The target is a KOW domain-containing protein, or possibly one domain of it, and the binder is a nanobody.

Target: MKNMAIANLKDGDDCKVIGGTHAGKCGKVRDINTSKTGHITITVVQENGDRFKTLGKNVVVIPQENP

Starting nanobody: QVQLVESGGGLVQPGGSLRLSCAASGFSIATDTNYILGWFRQAPGQGLEAVAAILLDDGSIYYADSVKGRFTISRDNSKNTLYLQMNSLRAEDTAVYYCAAIEQGSLNLLYYTYYWGQGTLVTVSS

In silico complex, binder last:
């Protein structure tokens, strides 16, 4: 299907939080931490500089429009 | 292969209601808990906005602030179908609405696969 896209969760990506206590917020992905048992945590840095931690599963990467 | 087919869009007056449906195939809403299911919309000249989502691993639900209290996301596992009930519709809800499935990699690794439906147009106009 041409309507499929694959995205990596990377430091600096723009993300939207869709789960957990911070749902609705957005910001930049920082501080990606991966354990051998499989859970990813990140820090989301909002435009105003506020930071919070959440699980990687709680965010989606916002696709960027290509020029 | 994952496919999503939206239906239920149309023209409605402000204050009216619509229910959107998204028939899923290629995975099971009931058992494949590594998916996020959701509704996104794109108004003319705007980017995509996440409207509502269900995280299948724990059942938690997200709504955008602009739709809270007016829209309800739900699913029917026996029909493998996602729904969006839209009440108290406003002109600013006019958009193409897309059903989306976001497959997370096993062990919650850094890869997401996004699947999109074709979109269904909702026009709210008097």
């Amino acid at each position: 299907m041409k309507n499929m896209a694959i995205a990596n969760l990377k430091d600096g990506d723009d993300c939207k939080v869709i789960g957990g206590t911070h749902a609705g917020k957005c910001g930049k992905v920082r501080d990606i931490n991966t354990s051998k048992t499989g859970h990813i945590t990140i820090t989301v840095v909002q435009e105003n500089g506020d930071r919070f931690k959440t699980l990687g599963k709680n965010v989606v990467v916002i696709p960027q429009e290509n020029p | 292969q994952v496919q999503l087919v939206e239906s239920g869009g149309g023209l409605v007056q402000p204050g009216g209601s619509l229910r959107l449906s998204c028939a899923a195939s290629g995975f099971s809403i009931a058992t494949d808990t590594n998916y996020i299911l959701g509704w996104f919309r794109q108004a003319p000249g705007q980017g995509l906005e996440a409207v509502a989502a269900i995280l299948l691993d724990d059942g938690s639900i997200y709504y955008a602030d602009s739709v809270k209290g007016r829209f309800t996301i739900s699913r029917d596992n026996s029909k493998n179908t996602l729904y969006l009930q839209m009440n108290s519709l406003r002109a600013e809800d006019t958009a193409v609405y897309y059903c989306a499935a976001i497959e997370q990699g096993s062990l919650n690794l850094l890869y997401y696969t996004y699947y999109w439906g074709q979109g269904t147009l909702v026009t709210v106009s008097s």

The target's site includes the stretch from Asn3 to Leu9, hydrophobic Ile18, Ile32 and Ile40, basic Lys16 and Lys57, and the loop from Val59 to Pro67. Numbering is sequential along each chain, without an antibody scheme. All structures and outcomes here are computed predictions, untested by experiment. Each mutant is made from and compared with the baseline, the best design so far.

Problem: Gain, loss or no change from the nanobody mutations Ile36Tyr in CDR1 and Tyr115Glu in CDR3?

Solution: A predicted loss. Neither the starting design nor the mutant can be placed reliably on the target, so contacts cannot explain it.

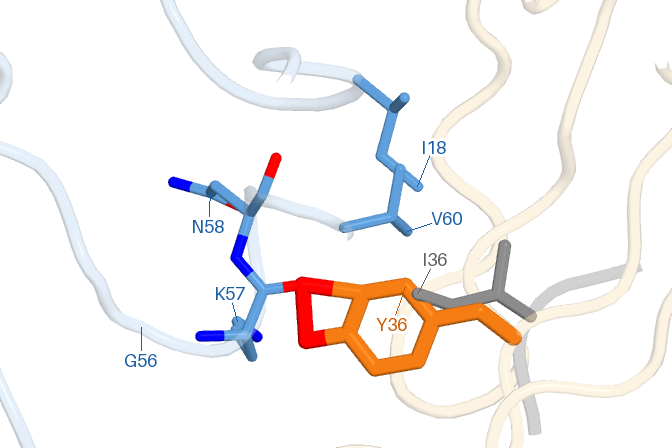
Ile36Tyr near target Ile18 and Val60, with the old side chain gray, the new one orange and target residues blue. Each close-up shows one of several predicted models, with close polar atoms joined by dashes; a bond that most other predictions lack is treated as absent in the text.

Problem: Rate Tyr111Trp with Tyr112Ile, in CDR3, as positive, negative or null for affinity.

Solution: Null, the prediction suggests. Both positions remain bulky and largely hydrophobic, and the binding arrangement remains uncertain.

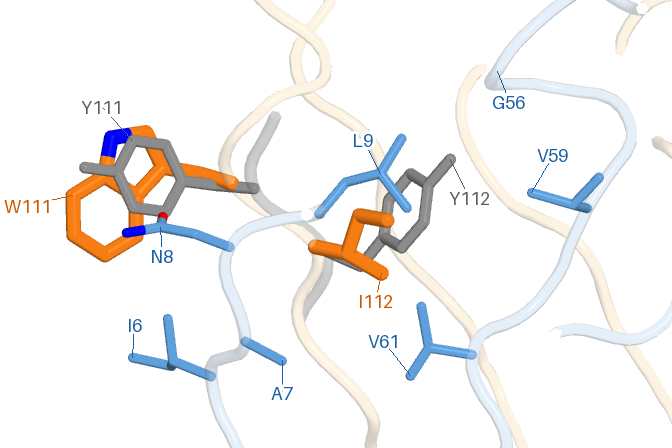
Tyr111Trp and Tyr112Ile near target Ile6, Ala7 and Asn8.

Problem: Does Tyr111Ser with Tyr112Gln improve binding, or is it a liability?

Solution: It improves predicted binding and becomes the baseline. A defined complex appears: Gln112 pairs backbone to backbone with target Ala7 and hydrogen-bonds to the backbone of target Val59 and Val61. Ser111 only grazes the target. Glutamine's amide plausibly suits this exposed backbone, though either mutation could be responsible.

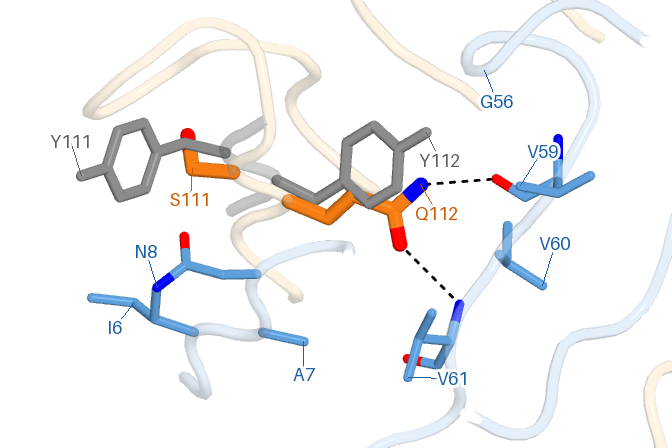
Tyr111Ser and Tyr112Gln near target Ala7, Val59 and Val61.

Problem: Gain, loss or no change from Tyr62Asn in CDR2?

Solution: A computed loss. Asparagine keeps the hydrogen bond to target Lys16 but loses the ring's packing on target Ile18. Binder Leu55 also leaves Ile18, and binder Asp58 loses its salt bridge to target Lys57. New packing by binder Ile36 and Ala53 apparently cannot compensate.

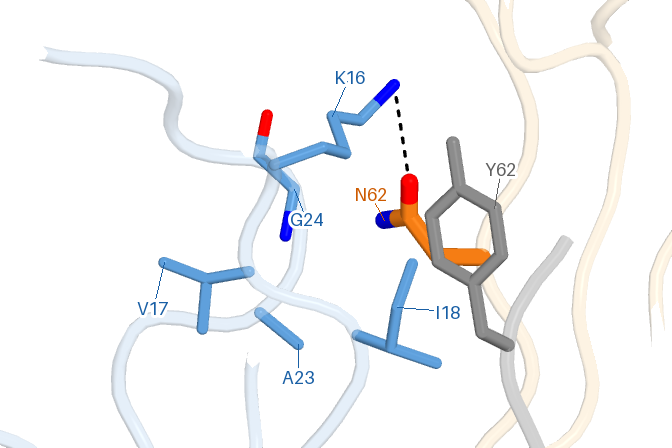
Tyr62Asn near target Lys16 and Ile18.

Problem: Is Thr113Val, in CDR3, positive, negative or null for affinity?

Solution: Positive, by prediction, and it is carried forward. Both residues rest against target Met4 and Ile6, but replacing a hydroxyl with a methyl probably suits these greasy neighbours. Binder Asn108 also gains a hydrogen bond to target Asn8.

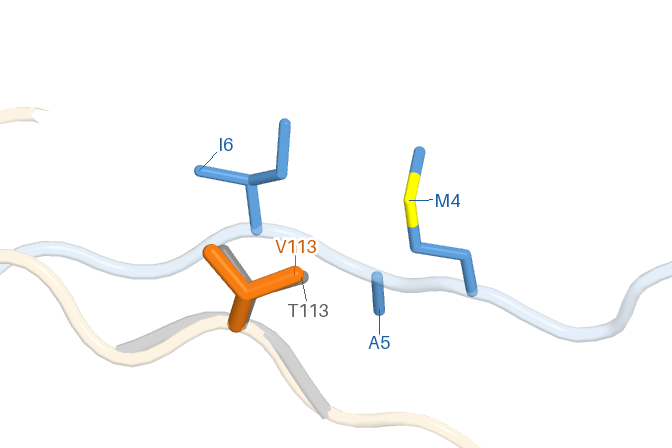
Thr113Val near target Met4 and Ile6.

Problem: Do Glu103Asp and Gly105Ala, in CDR3, help binding or hinder it?

Solution: They help predicted binding and join the baseline. Neither position touches the target steadily, before or after, so the effect may come through loop shape. Binder Leu107 shifts from target Ile6 to Gly56 and Lys57, binder Gln104 trades a hydrogen bond to that lysine's backbone for packing, and binder Asn108 loses its hydrogen bond.

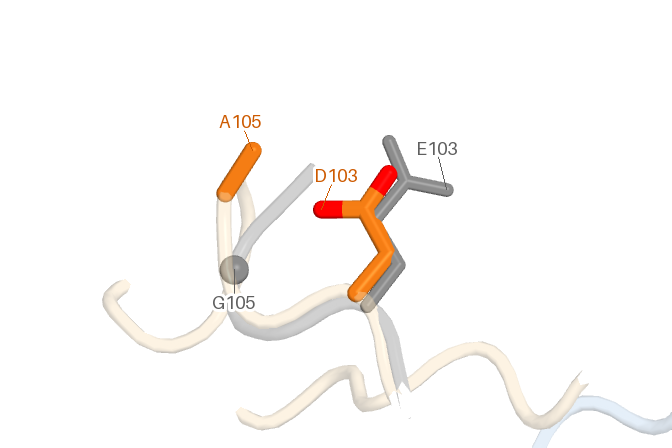
Glu103Asp and Gly105Ala, with no target residue close enough to draw.

Problem: Gain, loss or no change from Ile36Tyr with the CDR2 mutation Asp58Glu?

Solution: A large predicted loss. Tyr36 adds target Val60 to its Ile18 contact, but Glu58 loses the salt bridge to target Lys57, and binder Asp57 stops packing there. The longer acid may fit poorly, although the tyrosine has now featured in two losses.

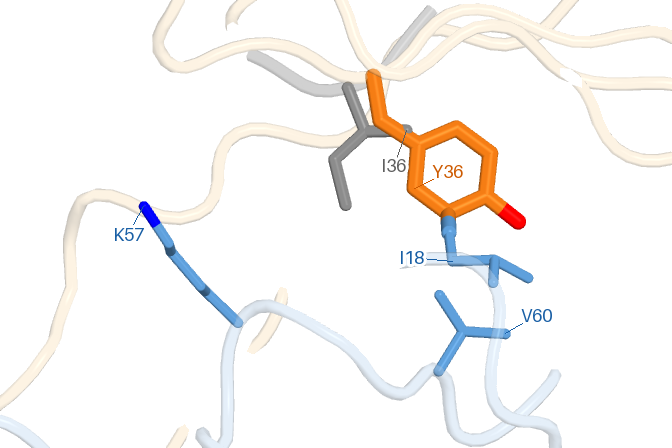
Ile36Tyr near target Ile18, Lys57 and Val60.

Problem: How does Tyr115Ile rate for affinity: positive, negative or null?

Solution: Null is the expectation, so tyrosine stays. Its ring lies against target Met4, whereas isoleucine only brushes Asn3 and Met4. This packing seems dispensable.

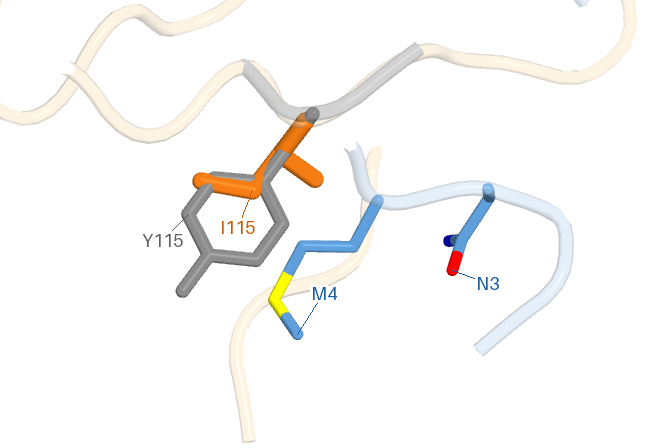
Tyr115Ile near target Asn3 and Met4.

Problem: Does Leu107Pro, in CDR3, improve binding, or is it a liability?

Solution: It is a severe predicted liability. Proline loses leucine's contacts with target Gly56 and Lys57, and binder Leu110 comes off target Ile32 and Ile40. Some contacts form elsewhere, but proline's constrained backbone probably distorts the loop.

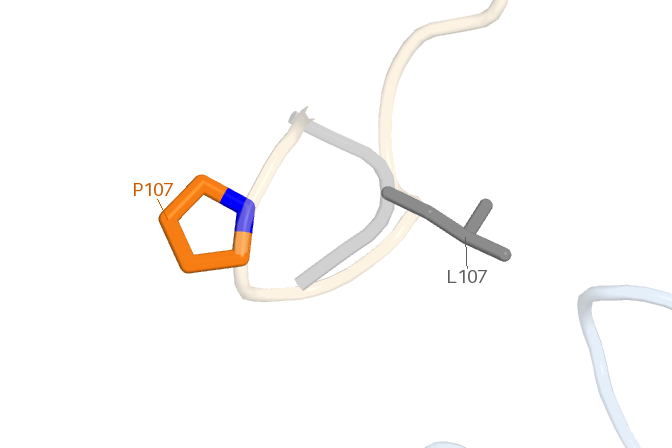
Leu107Pro, with the old binder laid onto the new pose and no target residue close enough to draw.

Problem: Gain, loss or no change from Ala53Ile in CDR2 with Leu107Val?

Solution: A large computed loss. No reliable complex remains. Ala53 sat just within reach of target Ile18, so isoleucine may crowd it, while valine may fall short of target Gly56 and Lys57. The effects cannot be separated.

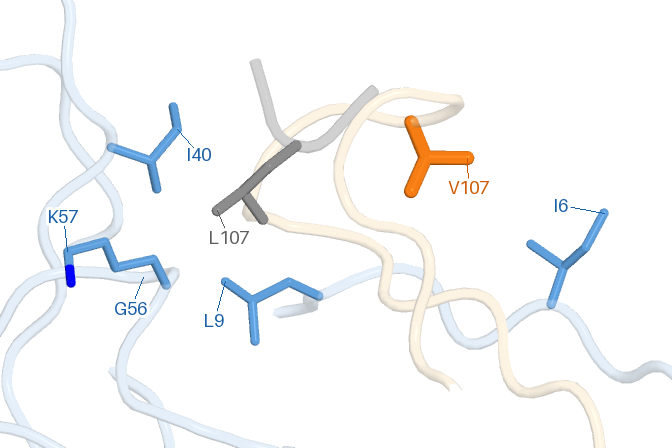
Leu107Val, laid onto the earlier design's pose, near target Ile40, Gly56 and Lys57.

Problem: Rate Leu107Ile with Tyr115Gly as positive, negative or null for affinity.

Solution: Negative, as modelled. Ile107 keeps target Gly56 but loses Lys57, and neither Gly115 nor binder Val113 now packs against target Met4. Isoleucine's branching near the backbone, glycine's flexibility or both could be responsible.

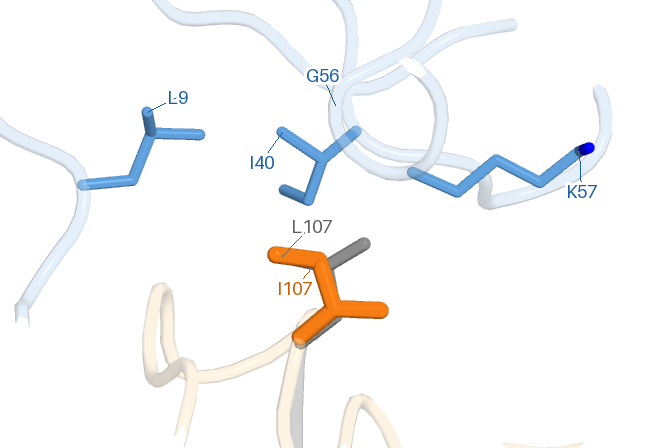
Leu107Ile near target Gly56 and Lys57.

Problem: Are Asp57Gly in CDR2 and Ile102Arg in CDR3 an improvement or a liability?

Solution: A major predicted liability. The nanobody no longer finds a dependable position. Glycine removes a salt bridge to target Lys57, and arginine puts charge where isoleucine lay against target Val60. Either could be costly.

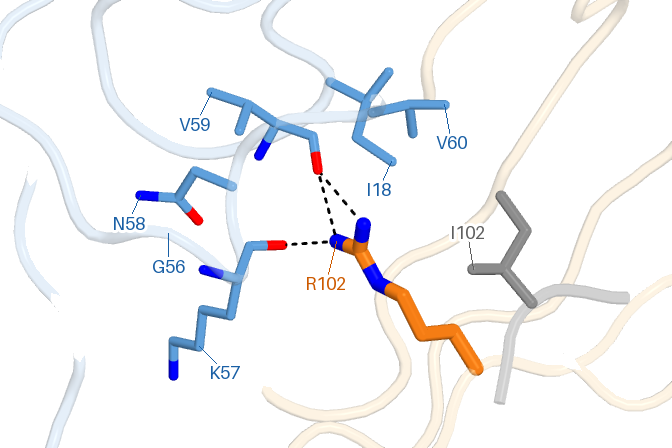
Ile102Arg near target Ile18, Lys57 and Val60.

Problem: Gain, loss or no change from Leu110Val with Ser111Val, in CDR3?

Solution: A large predicted loss. Val110 keeps the backbone hydrogen bond with target Leu9 but no longer reaches target Ile32 and Ile40. Position 111 makes only glancing contact either way, so the shorter side chain at 110 is the likelier cause.

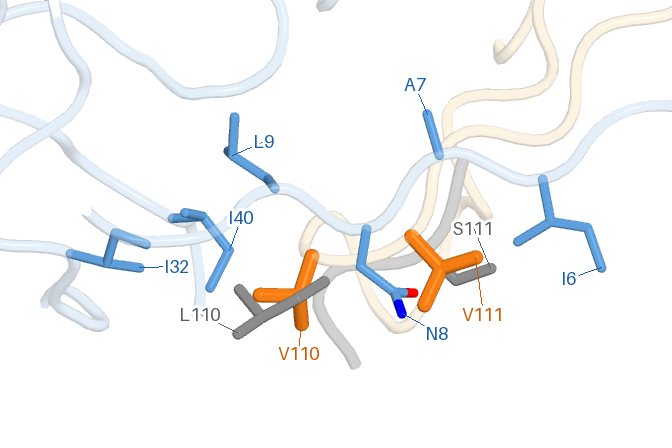
Leu110Val and Ser111Val near target Leu9, Ile32 and Ile40.

Problem: Are Gln104Leu and Ser111Thr, together in CDR3, positive, negative or null for affinity?

Solution: Positive, by prediction, and both enter the baseline. Thr111 hydrogen-bonds to target Asn8, which serine only skimmed, while Leu104 keeps the packing on target Lys57. Binder Leu107 gains target Ile40 and binder Tyr114 gains target Val61, though binder Val113 leaves target Ile6. The loop may be better seated, and the credit belongs to the pair.

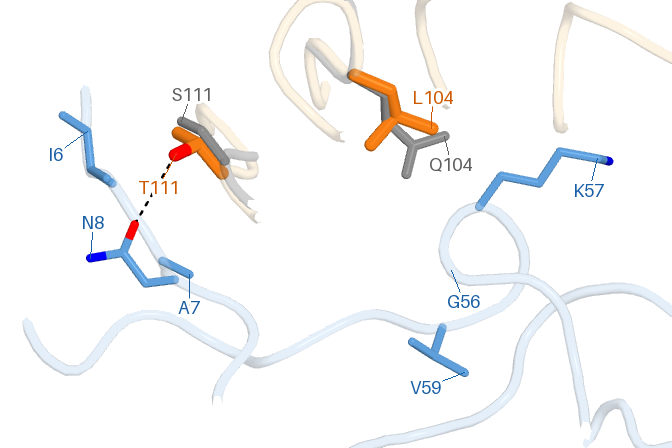
Gln104Leu and Ser111Thr near target Asn8 and Lys57.

Problem: Does Tyr115Gln improve binding, or is it a liability?

Solution: Neither; it is predicted to be neutral, and the baseline stands. Glutamine still lies against target Met4 while nearby contacts shuffle, again suggesting that no ring is needed here.

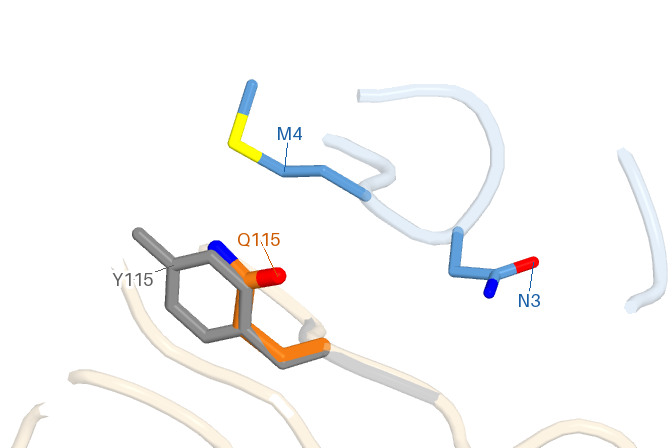
Tyr115Gln near target Asn3 and Met4.

Problem: Gain, loss or no change from Tyr114Lys in CDR3?

Solution: A large computed loss, leaving no trustworthy complex. Tyrosine packed against target Ala5, Ala7, Val61 and Pro63 and hydrogen-bonded to the Val61 backbone. A flexible, charged lysine presumably cannot cover this nonpolar patch.

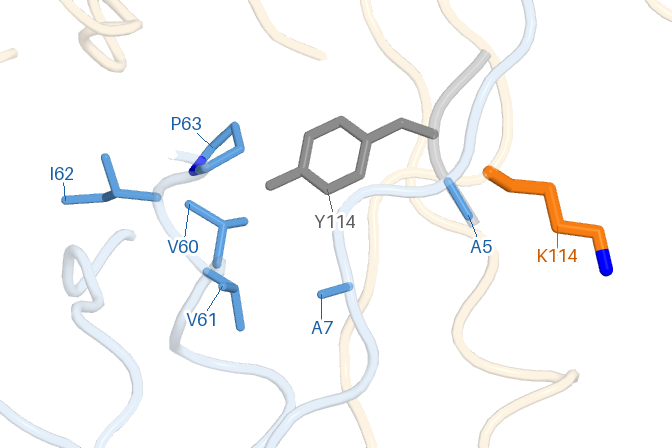
Tyr114Lys near target Ala5, Ala7, Val61 and Pro63.

The best design carries Glu103Asp, Gln104Leu, Gly105Ala, Tyr111Thr, Tyr112Gln and Thr113Val. Its predicted interface is well defined and far better than the starting design's.

Final nanobody: QVQLVESGGGLVQPGGSLRLSCAASGFSIATDTNYILGWFRQAPGQGLEAVAAILLDDGSIYYADSVKGRFTISRDNSKNTLYLQMNSLRAEDTAVYYCAAIDLASLNLLTQVYYWGQGTLVTVSS

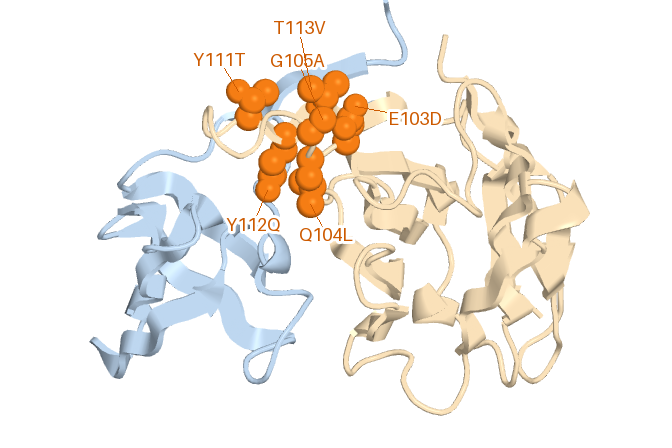
The final complex, with the target pale blue, the binder pale orange and side chains that differ from the start as orange spheres.

The predictions favor a CDR3 whose backbone pairs with target Leu9, Ala7 and Ala5 through binder positions 110, 112 and 114. Along it, they prefer leucines at 107 and 110 that reach target Ile40, a small polar residue at 111, glutamine at 112 for the target's exposed backbone, valine at 113 and tyrosine at 114. In CDR2, they favor Tyr62 against target Ile18 and aspartates at 57 and 58 beside target Lys57. Binder position 115 tolerates isoleucine or glutamine.

They disfavor proline at 107, lysine at 114 and asparagine at 62. On the weaker evidence of paired mutations, they also argue against shortening Leu107 or Leu110, replacing either CDR2 aspartate, adding bulk at 36 or 53, and placing a positive charge at 102.